# Changing a minibinder for a Phyllobacteriaceae acyltransferase

The target is an acyltransferase from Phyllobacteriaceae, or possibly one domain of it: MPFRNVTLGDGCIIGDSVFFQTGRGSAIRIGNNCSFNSGCHIVASAAIEIGDNVAVGEYVSIRDQEHNFSPNTGVRGVGFRVSSIRIESNVWIGRGVYIGPGTVIASGSIVGANSVVRGIFPPNVLIAGAPAKIRKVIAE

The starting design is an 83-residue minibinder: VTELERLQRKRHVTIRDEETGLELSIIVQDLPDPNRARVKLVLRKTDSETGEVTSETEIYDGDINPDGTVAVAAGGLRMRVQL

Predicted complex (target, then binder):
Amino acid sequence: MPFRNVTLGDGCIIGDSVFFQTGRGSAIRIGNNCSFNSGCHIVASAAIEIGDNVAVGEYVSIRDQEHNFSPNTGVRGVGFRVSSIRIESNVWIGRGVYIGPGTVIASGSIVGANSVVRGIFPPNVLIAGAPAKIRKVIAE
Amino acid sequence: VTELERLQRKRHVTIRDEETGLELSIIVQDLPDPNRARVKLVLRKTDSETGEVTSETEIYDGDINPDGTVAVAAGGLRMRVQL
Repeated sequence: MPFRNVTLGDGCIIGDSVFFQTGRGSAIRIGNNCSFNSGCHIVASAAIEIGDNVAVGEYVSIRDQEHNFSPNTGVRGVGFRVSSIRIESNVWIGRGVYIGPGTVIASGSIVGANSVVRGIFPPNVLIAGAPAKIRKVIAE
Repeated sequence: VTELERLQRKRHVTIRDEETGLELSIIVQDLPDPNRARVKLVLRKTDSETGEVTSETEIYDGDINPDGTVAVAAGGLRMRVQL
């Protein structure tokens, strides 16, 4: 059945020009009370899981697939890197952020605007930059 | 924005299944009553390699309720969208 592999929980707010895409055997799962501001693209080739109370700023791109690259051929014939993404609950993703394959953003974290994020990040941190790095621990 | 611009504005959310080539478009247009909006659900099929639309069917056209939410159930998809 089409669209069965895209789920959103209750209370989500979806802005203009937001785009969700899945492919063969992939899924997008979004919890409750999330917001996706205008122009967000969420594209899953394996899995993108987003918890509860996640706020996503405008023009954020979340993609679990990237081209591999060769200086000799560009992207032609060298395949893709595919690795699931998990964004846990109570995360705030600033506008213009790119989140790439294999990224885990644990709960209570903030991603600064226009960051390029790859990797596994612990809870309660501010993540920013291109490439994104931990900038500080967020005190409760 | 002007009232004319507001009444001409549409919001468009797309959900695509690349395996089947199906797209569900959720199109919201504001109405003169600021507590109401018109919602259309359009199901399209496109060729994933060429982008060519091979079918297009409007499966819903109606007013949004006063709380501004839309509940969508199409082909096993279930979502609530606050627009």

The site lies in the target's N-terminal strands and loops. The binder's first strand pairs backbone to backbone with target S17, V18, F20 and T22, while its sixth strand pairs with target C12. Nonpolar binder side chains meet target F3, V6, L8, I14 and F20. Every structure and every effect on binding described here comes from computation, not from experiment.

Each trial is made on the best design so far and compared with it. All changes are to the binder.

## Trial 1

Q: What does L83I do at the binder's C-terminus?

A: It is predicted to be tolerated, with no gain. Neither leucine nor isoleucine keeps a steady hold on the target, so moving the side chain's branch point probably matters little. L83 stays.

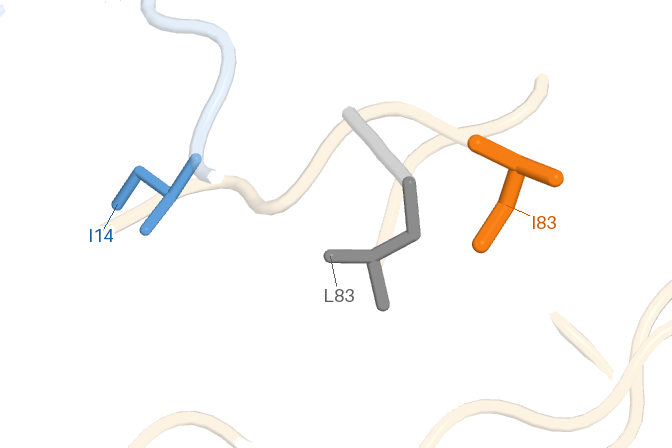
L83I near target I14, with the old side chain gray, the new one orange and target residues blue, as in all the close-ups. In every panel, a dashed line is a polar contact in that particular model; a bond that most other predictions lack is treated as absent in the text.

## Trial 2

Q: How does E19L fare in the loop after strand 1?

A: The variant is predicted to bind more weakly. Binder E19 lies against target R24 and forms a salt bridge with it. Leucine keeps the touch but cannot pair with the positive charge, which likely explains the loss. E19 stays.

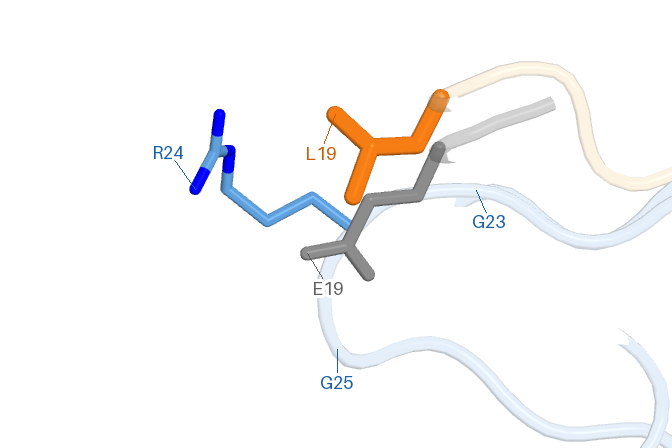
E19L with target G23, R24 and G25.

## Trial 3

Q: What follows from I15Y in strand 1?

A: It is predicted to be severely damaging. Binder I15 nestles among target F3, V6 and F20, whereas the tyrosine variant cannot be placed reliably on the target. A larger ring with a polar tip may not fit this greasy space. The change is dropped.

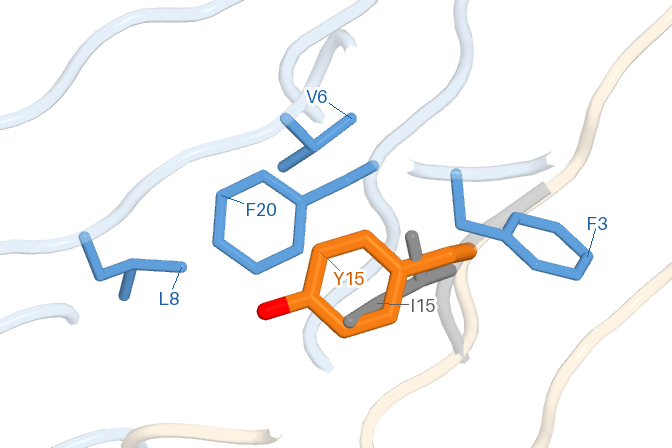
I15Y with target F3, V6, L8 and F20.

## Trial 4

Q: What happens with T14S and D17S in strand 1, plus R78I in strand 6?

A: The trio is predicted to bind far worse. Binder T14 bonds through its backbone to target V18 and F20 and leans on F19. Binder D17 only grazes target P2, F3 and T22, and binder R78 grazes target L8.

The variant has no dependable modelled position. Serine favors strands less than threonine and might loosen the pairing, but no single change can be blamed. None is kept.

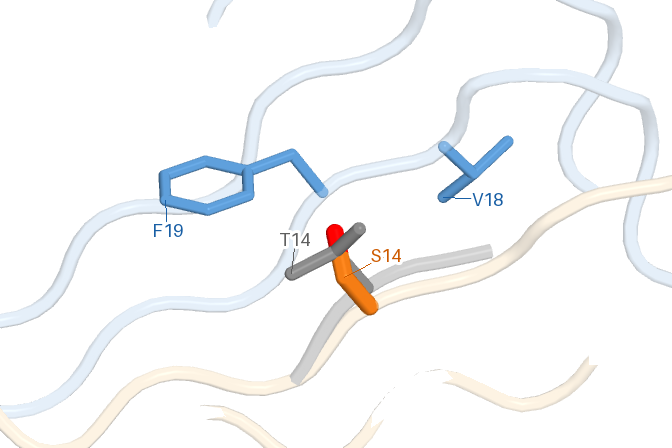
T14S with target V18 and F19.

## Trial 5

Q: How does G75A, in the loop before strand 6, compare?

A: It comes out ahead in the prediction. Glycine brushes target M1, P2 and R4, and alanine just as lightly brushes P2 and F3. The clearer differences lie farther along: binder R80 now rests against target I13, and binder R80 and Q82 gain backbone hydrogen bonds to target I14.

Replacing flexible glycine may steady the loop and help strand 6 settle against the target. G75A is carried forward.

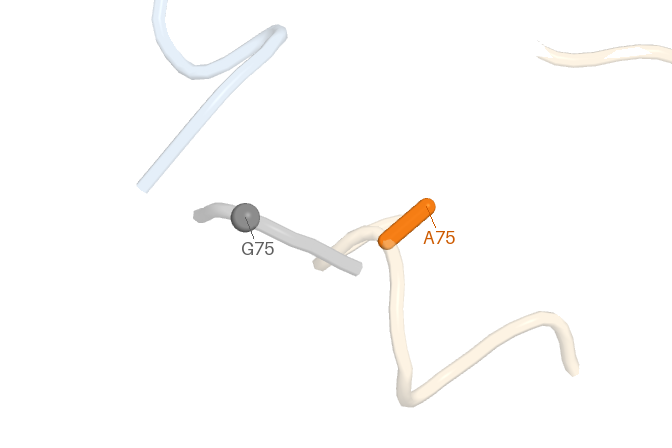
G75A, with the old binder laid onto the new pose and no target residue near enough to draw.

## Trial 6

Q: What does A75V do at the same position?

A: Predicted binding is about the same. Valine makes fuller contact with target F3 than alanine does, to no clear benefit. Perhaps replacing glycine matters more here than adding bulk. A75 stays.

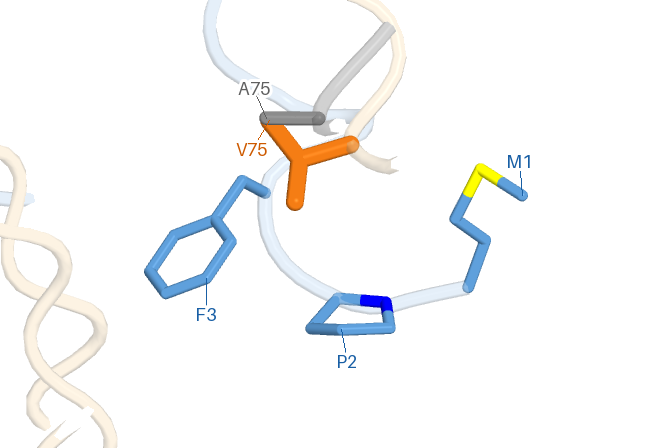
A75V with target M1, P2 and F3.

## Trial 7

Q: What is the effect of M79F in strand 6?

A: It is predicted to boost binding greatly. In the best design so far, methionine contacts target I14, while phenylalanine spans target L8, C12 and I14. A broad, rigid ring probably fills this nonpolar patch better than a thin, flexible chain.

Elsewhere, binder T69 meets target I13, binder L77 meets target V6, and binder E19 gains a hydrogen bond to the backbone of target G25. M79F is carried forward.

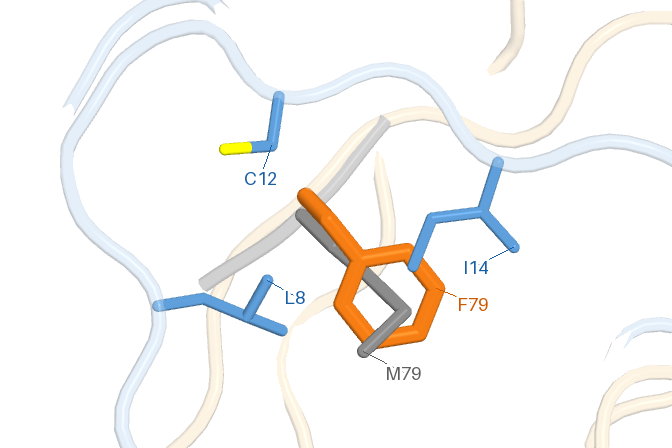
M79F with target L8, C12 and I14.

## Trial 8

Q: How does E19D, with the same charge on a shorter side chain, fare?

A: It falls far behind in the prediction. Aspartate touches target G23 and R24 and forms a salt bridge with R24, but lacks glutamate's bond to the G25 backbone. Binder T69 also loses target I13 and binder F79 loses target C12, although binder L22 gains target P2 and binder Q82 gains I13.

Taken with E19L, this suggests that the position needs reach as well as charge. E19 stays.

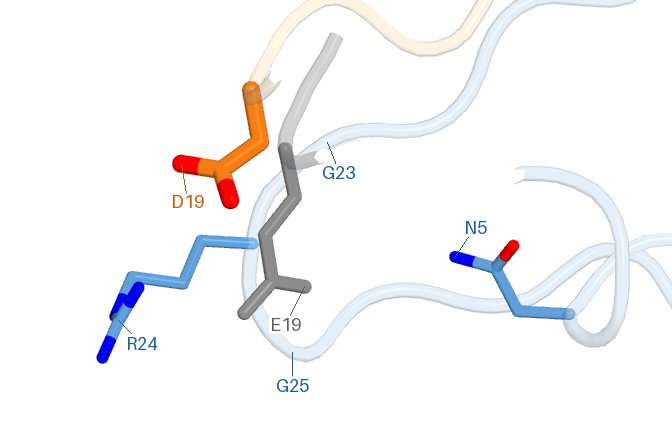
E19D with target N5, G23, R24 and G25.

## Trial 9

Q: What comes of T14I, V53T and V72I, in strands 1, 4 and 5?

A: This variant is predicted to bind much more weakly. Isoleucine keeps threonine's backbone bonds to target V18 and F20 and its contact with F19. Binder positions 53 and 72 have no lasting target contact before or after.

Binder L77 shifts from target V6 to T7 and L8, and binder L22 gains target P2. Binder E19 and T69 lose target G25 and I13, respectively. The binder may sit differently, but the cause cannot be pinned on one change. None is kept.

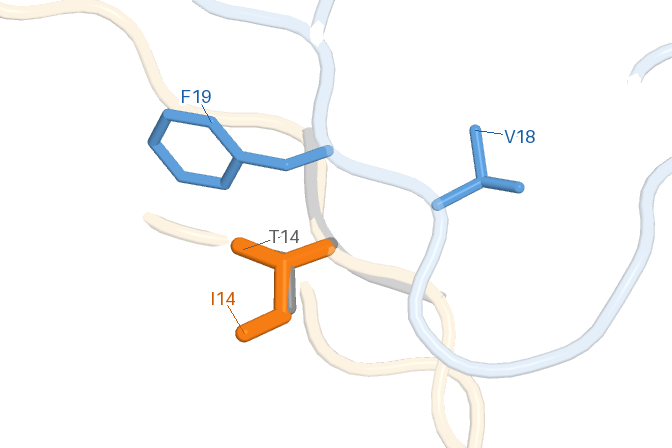
T14I with target V18 and F19.

## Trial 10

Q: What does E23Q do in strand 2?

A: It is predicted to diminish binding sharply. Both side chains merely skim target F3. Binder E19 and T69 again lose target G25 and I13, while binder V13, L22 and L77 gain target F20, P2 and T7, respectively. These contacts do not explain so large a drop. E23 stays.

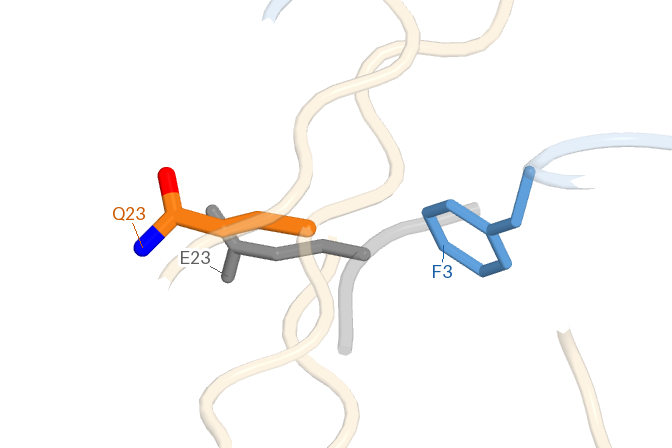
E23Q with target F3.

## Trial 11

Q: How do K10P in a loop, D30G in strand 2 and G62A in strand 4 fare together?

A: The combination is predicted to be advantageous. Binder position 10 only brushes target D16, as lysine or proline, and positions 30 and 62 make no steady target contact. However, binder L22 and A75 both gain contact with target P2.

The effect is probably indirect, through the binder's shape or stiffness, and no one change can take the credit. All three are carried forward.

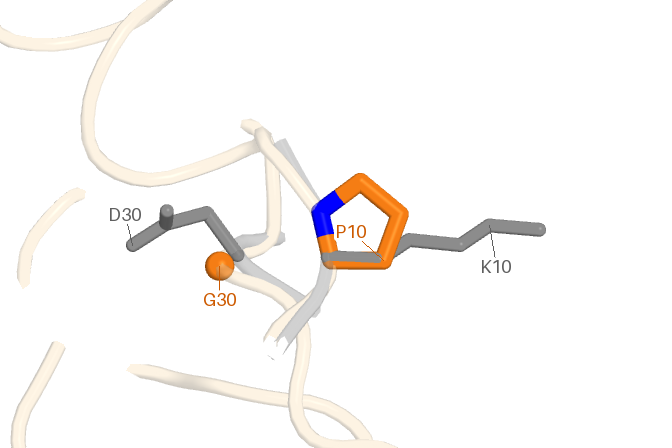
K10P and D30G, with no target residue near enough to draw.

## Trial 12

Q: What happens when L22D puts a charge in strand 2?

A: The variant is predicted to bind about as well. Leucine lies against target P2 and F3, and aspartate retains only F3. Hydrogen bonds from binder R16, D17 and E19 to target Q21, T22 and G25, respectively, also disappear.

These losses make the even result hard to explain, and they caution against treating any one of those bonds as essential. L22 stays.

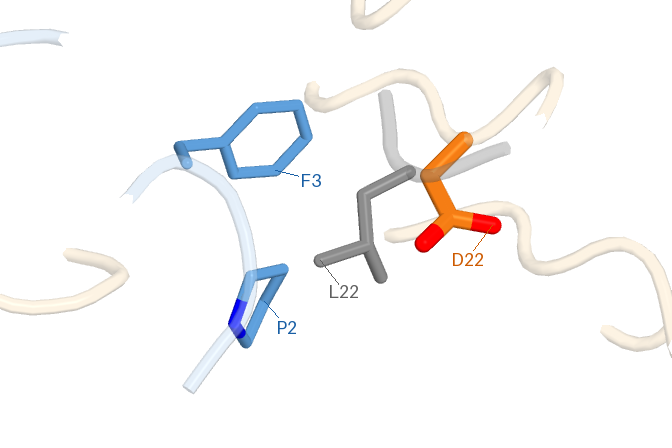
L22D with target P2 and F3.

## Trial 13

Q: How does L77F in strand 6 compare?

A: It comes out level in the prediction. Leucine contacts target V6, and the ring extends to F3 and L8 as well, but binder D17 loses its hydrogen bond to target T22. There seems to be room for an aromatic side chain here, without a net reward. L77 stays.

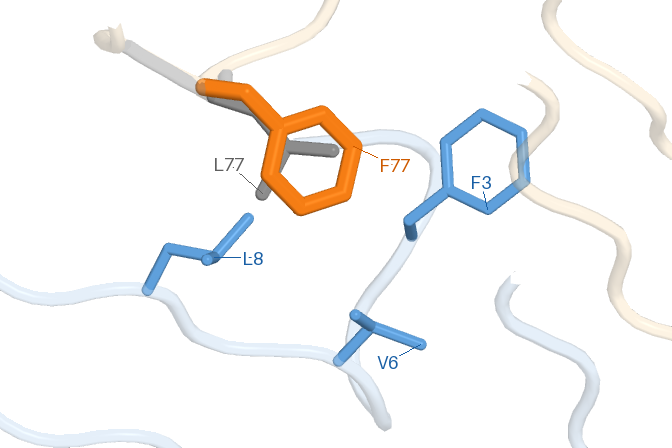
L77F with target F3, V6 and L8.

## Trial 14

Q: What is the result of H12R and V13A in strand 1, with E23L in strand 2?

A: The set is predicted to be tolerated, without improvement. Arginine preserves histidine's bonds to target D16 and S17, presumably because they use the binder's backbone. Alanine only grazes target I14 and V18, where valine sat against I14, and L23 loses the faint touch on target F3.

Binder L22 trades target P2 for M1, binder K45 also reaches M1, and binder A75 pairs with the backbone of target F3. Binder R16 loses its contact with target F19 and its hydrogen bond to Q21. Gains and losses may cancel. None of the changes is kept.

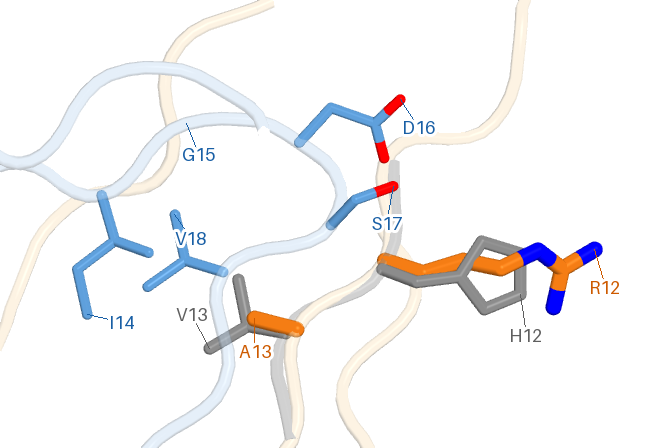
H12R and V13A with target I14, G15, D16, S17 and V18.

## Trial 15

Q: What do E23K, L43Y and L77W, in strands 2, 3 and 6, do together?

A: They leave predicted binding essentially unchanged. Binder K23 skims target F3 as glutamate did, while Y43 gives up leucine's contact with it. Binder W77 covers target F3, V6 and L8 and hydrogen-bonds to the V6 backbone. Binder R16 loses its hydrogen bond to target Q21.

With lysine and leucine both accepted at position 23 alongside other changes, loss of negative charge is a doubtful explanation for E23Q. This set is not kept.

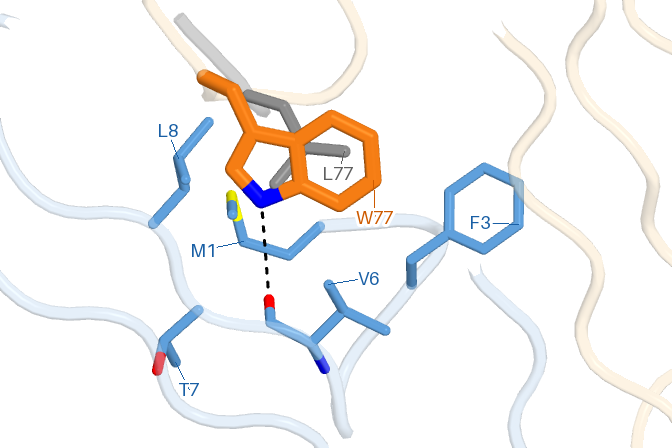
L77W with target M1, F3, V6, T7 and L8.

## Trial 16

Q: What does P10A do in the loop before strand 1?

A: It is predicted to be neutral. Either residue makes only glancing contact with target D16. Proline's rigid ring therefore seems unnecessary for the gain in trial 11. P10 stays.

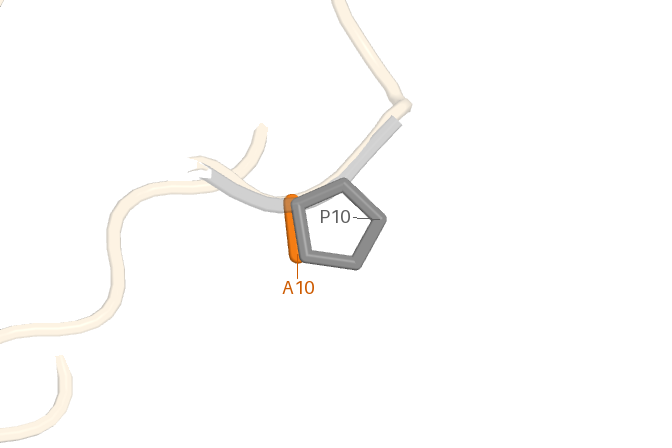
P10A, with no target residue near enough to draw.

## Trial 17

Q: How do the loop changes E18M and E19L fare with F79R in strand 6?

A: The variant is predicted to bind much worse. Binder M18 keeps glutamate's contact with target Q21 and its backbone bond to T22, and also rests against T22. Binder L19 still touches target R24 but loses the salt bridge and the bond to G25.

Binder R79 contacts target L8 and I14 and hydrogen-bonds to the backbones of L8 and G9, but loses C12. Binder L77 also leaves target V6. A charge in this nonpolar patch is plausibly costly, but E19L was already unfavorable alone, so the blame cannot be divided. None is kept.

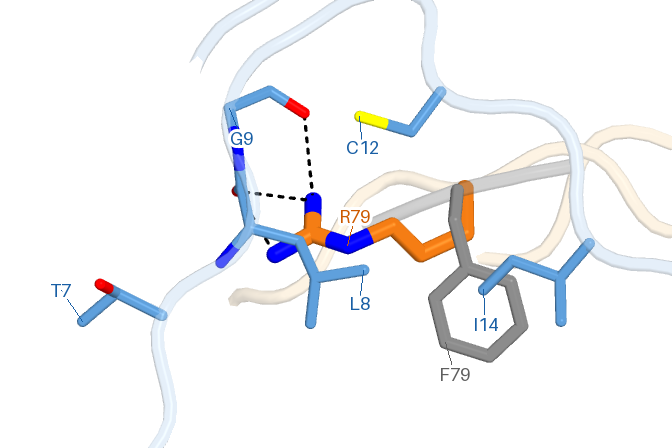
F79R with target T7, L8, G9, C12 and I14.

## The best design overall

The best design comes from trial 11 and carries K10P, D30G, G62A, G75A and M79F. It is predicted to bind far more tightly than the starting design, and its interface is modelled with confidence.

Its sequence is: VTELERLQRPRHVTIRDEETGLELSIIVQGLPDPNRARVKLVLRKTDSETGEVTSETEIYDADINPDGTVAVAAAGLRFRVQL

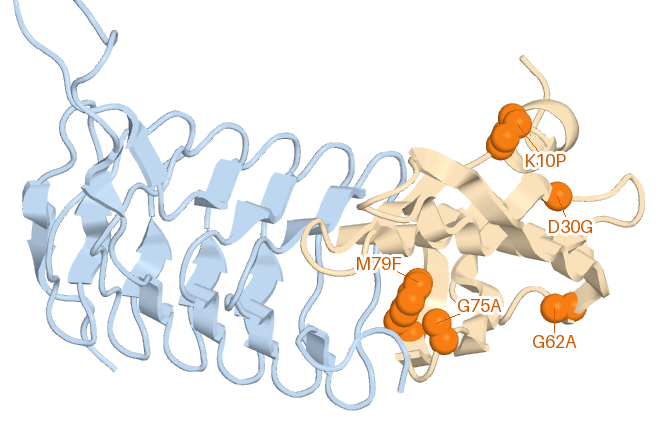
The whole final complex, with the target pale blue, the binder pale orange and the side chains that differ from the start as orange spheres.

## What this target wants from a binder

The predictions favor a binder that pairs backbones with the target on both sides of a nonpolar patch. Binder H12, T14, R16 and E18 pair with target S17, V18, F20 and T22, while binder R80 and Q82 pair along target C12 and I14.

Within the patch, they favor a compact aliphatic side chain at binder position 15, where isoleucine meets target F3, V6 and F20. Position 79 does best with a nonpolar ring, phenylalanine, across target L8, C12 and I14. At the polar edge, position 19 prefers glutamate, which is both acidic and long enough to reach target R24 and G25. Position 75 prefers alanine or valine to glycine. Positions 10, 22, 77 and 83 appear more forgiving, and extra contacts at 77 bring no predicted gain.

The predictions argue against tyrosine at 15, leucine or aspartate at 19 and, for unclear reasons, glutamine at 23. Replacing T14 or putting arginine at 79 also calls for caution, although those changes were tried only in combination with others.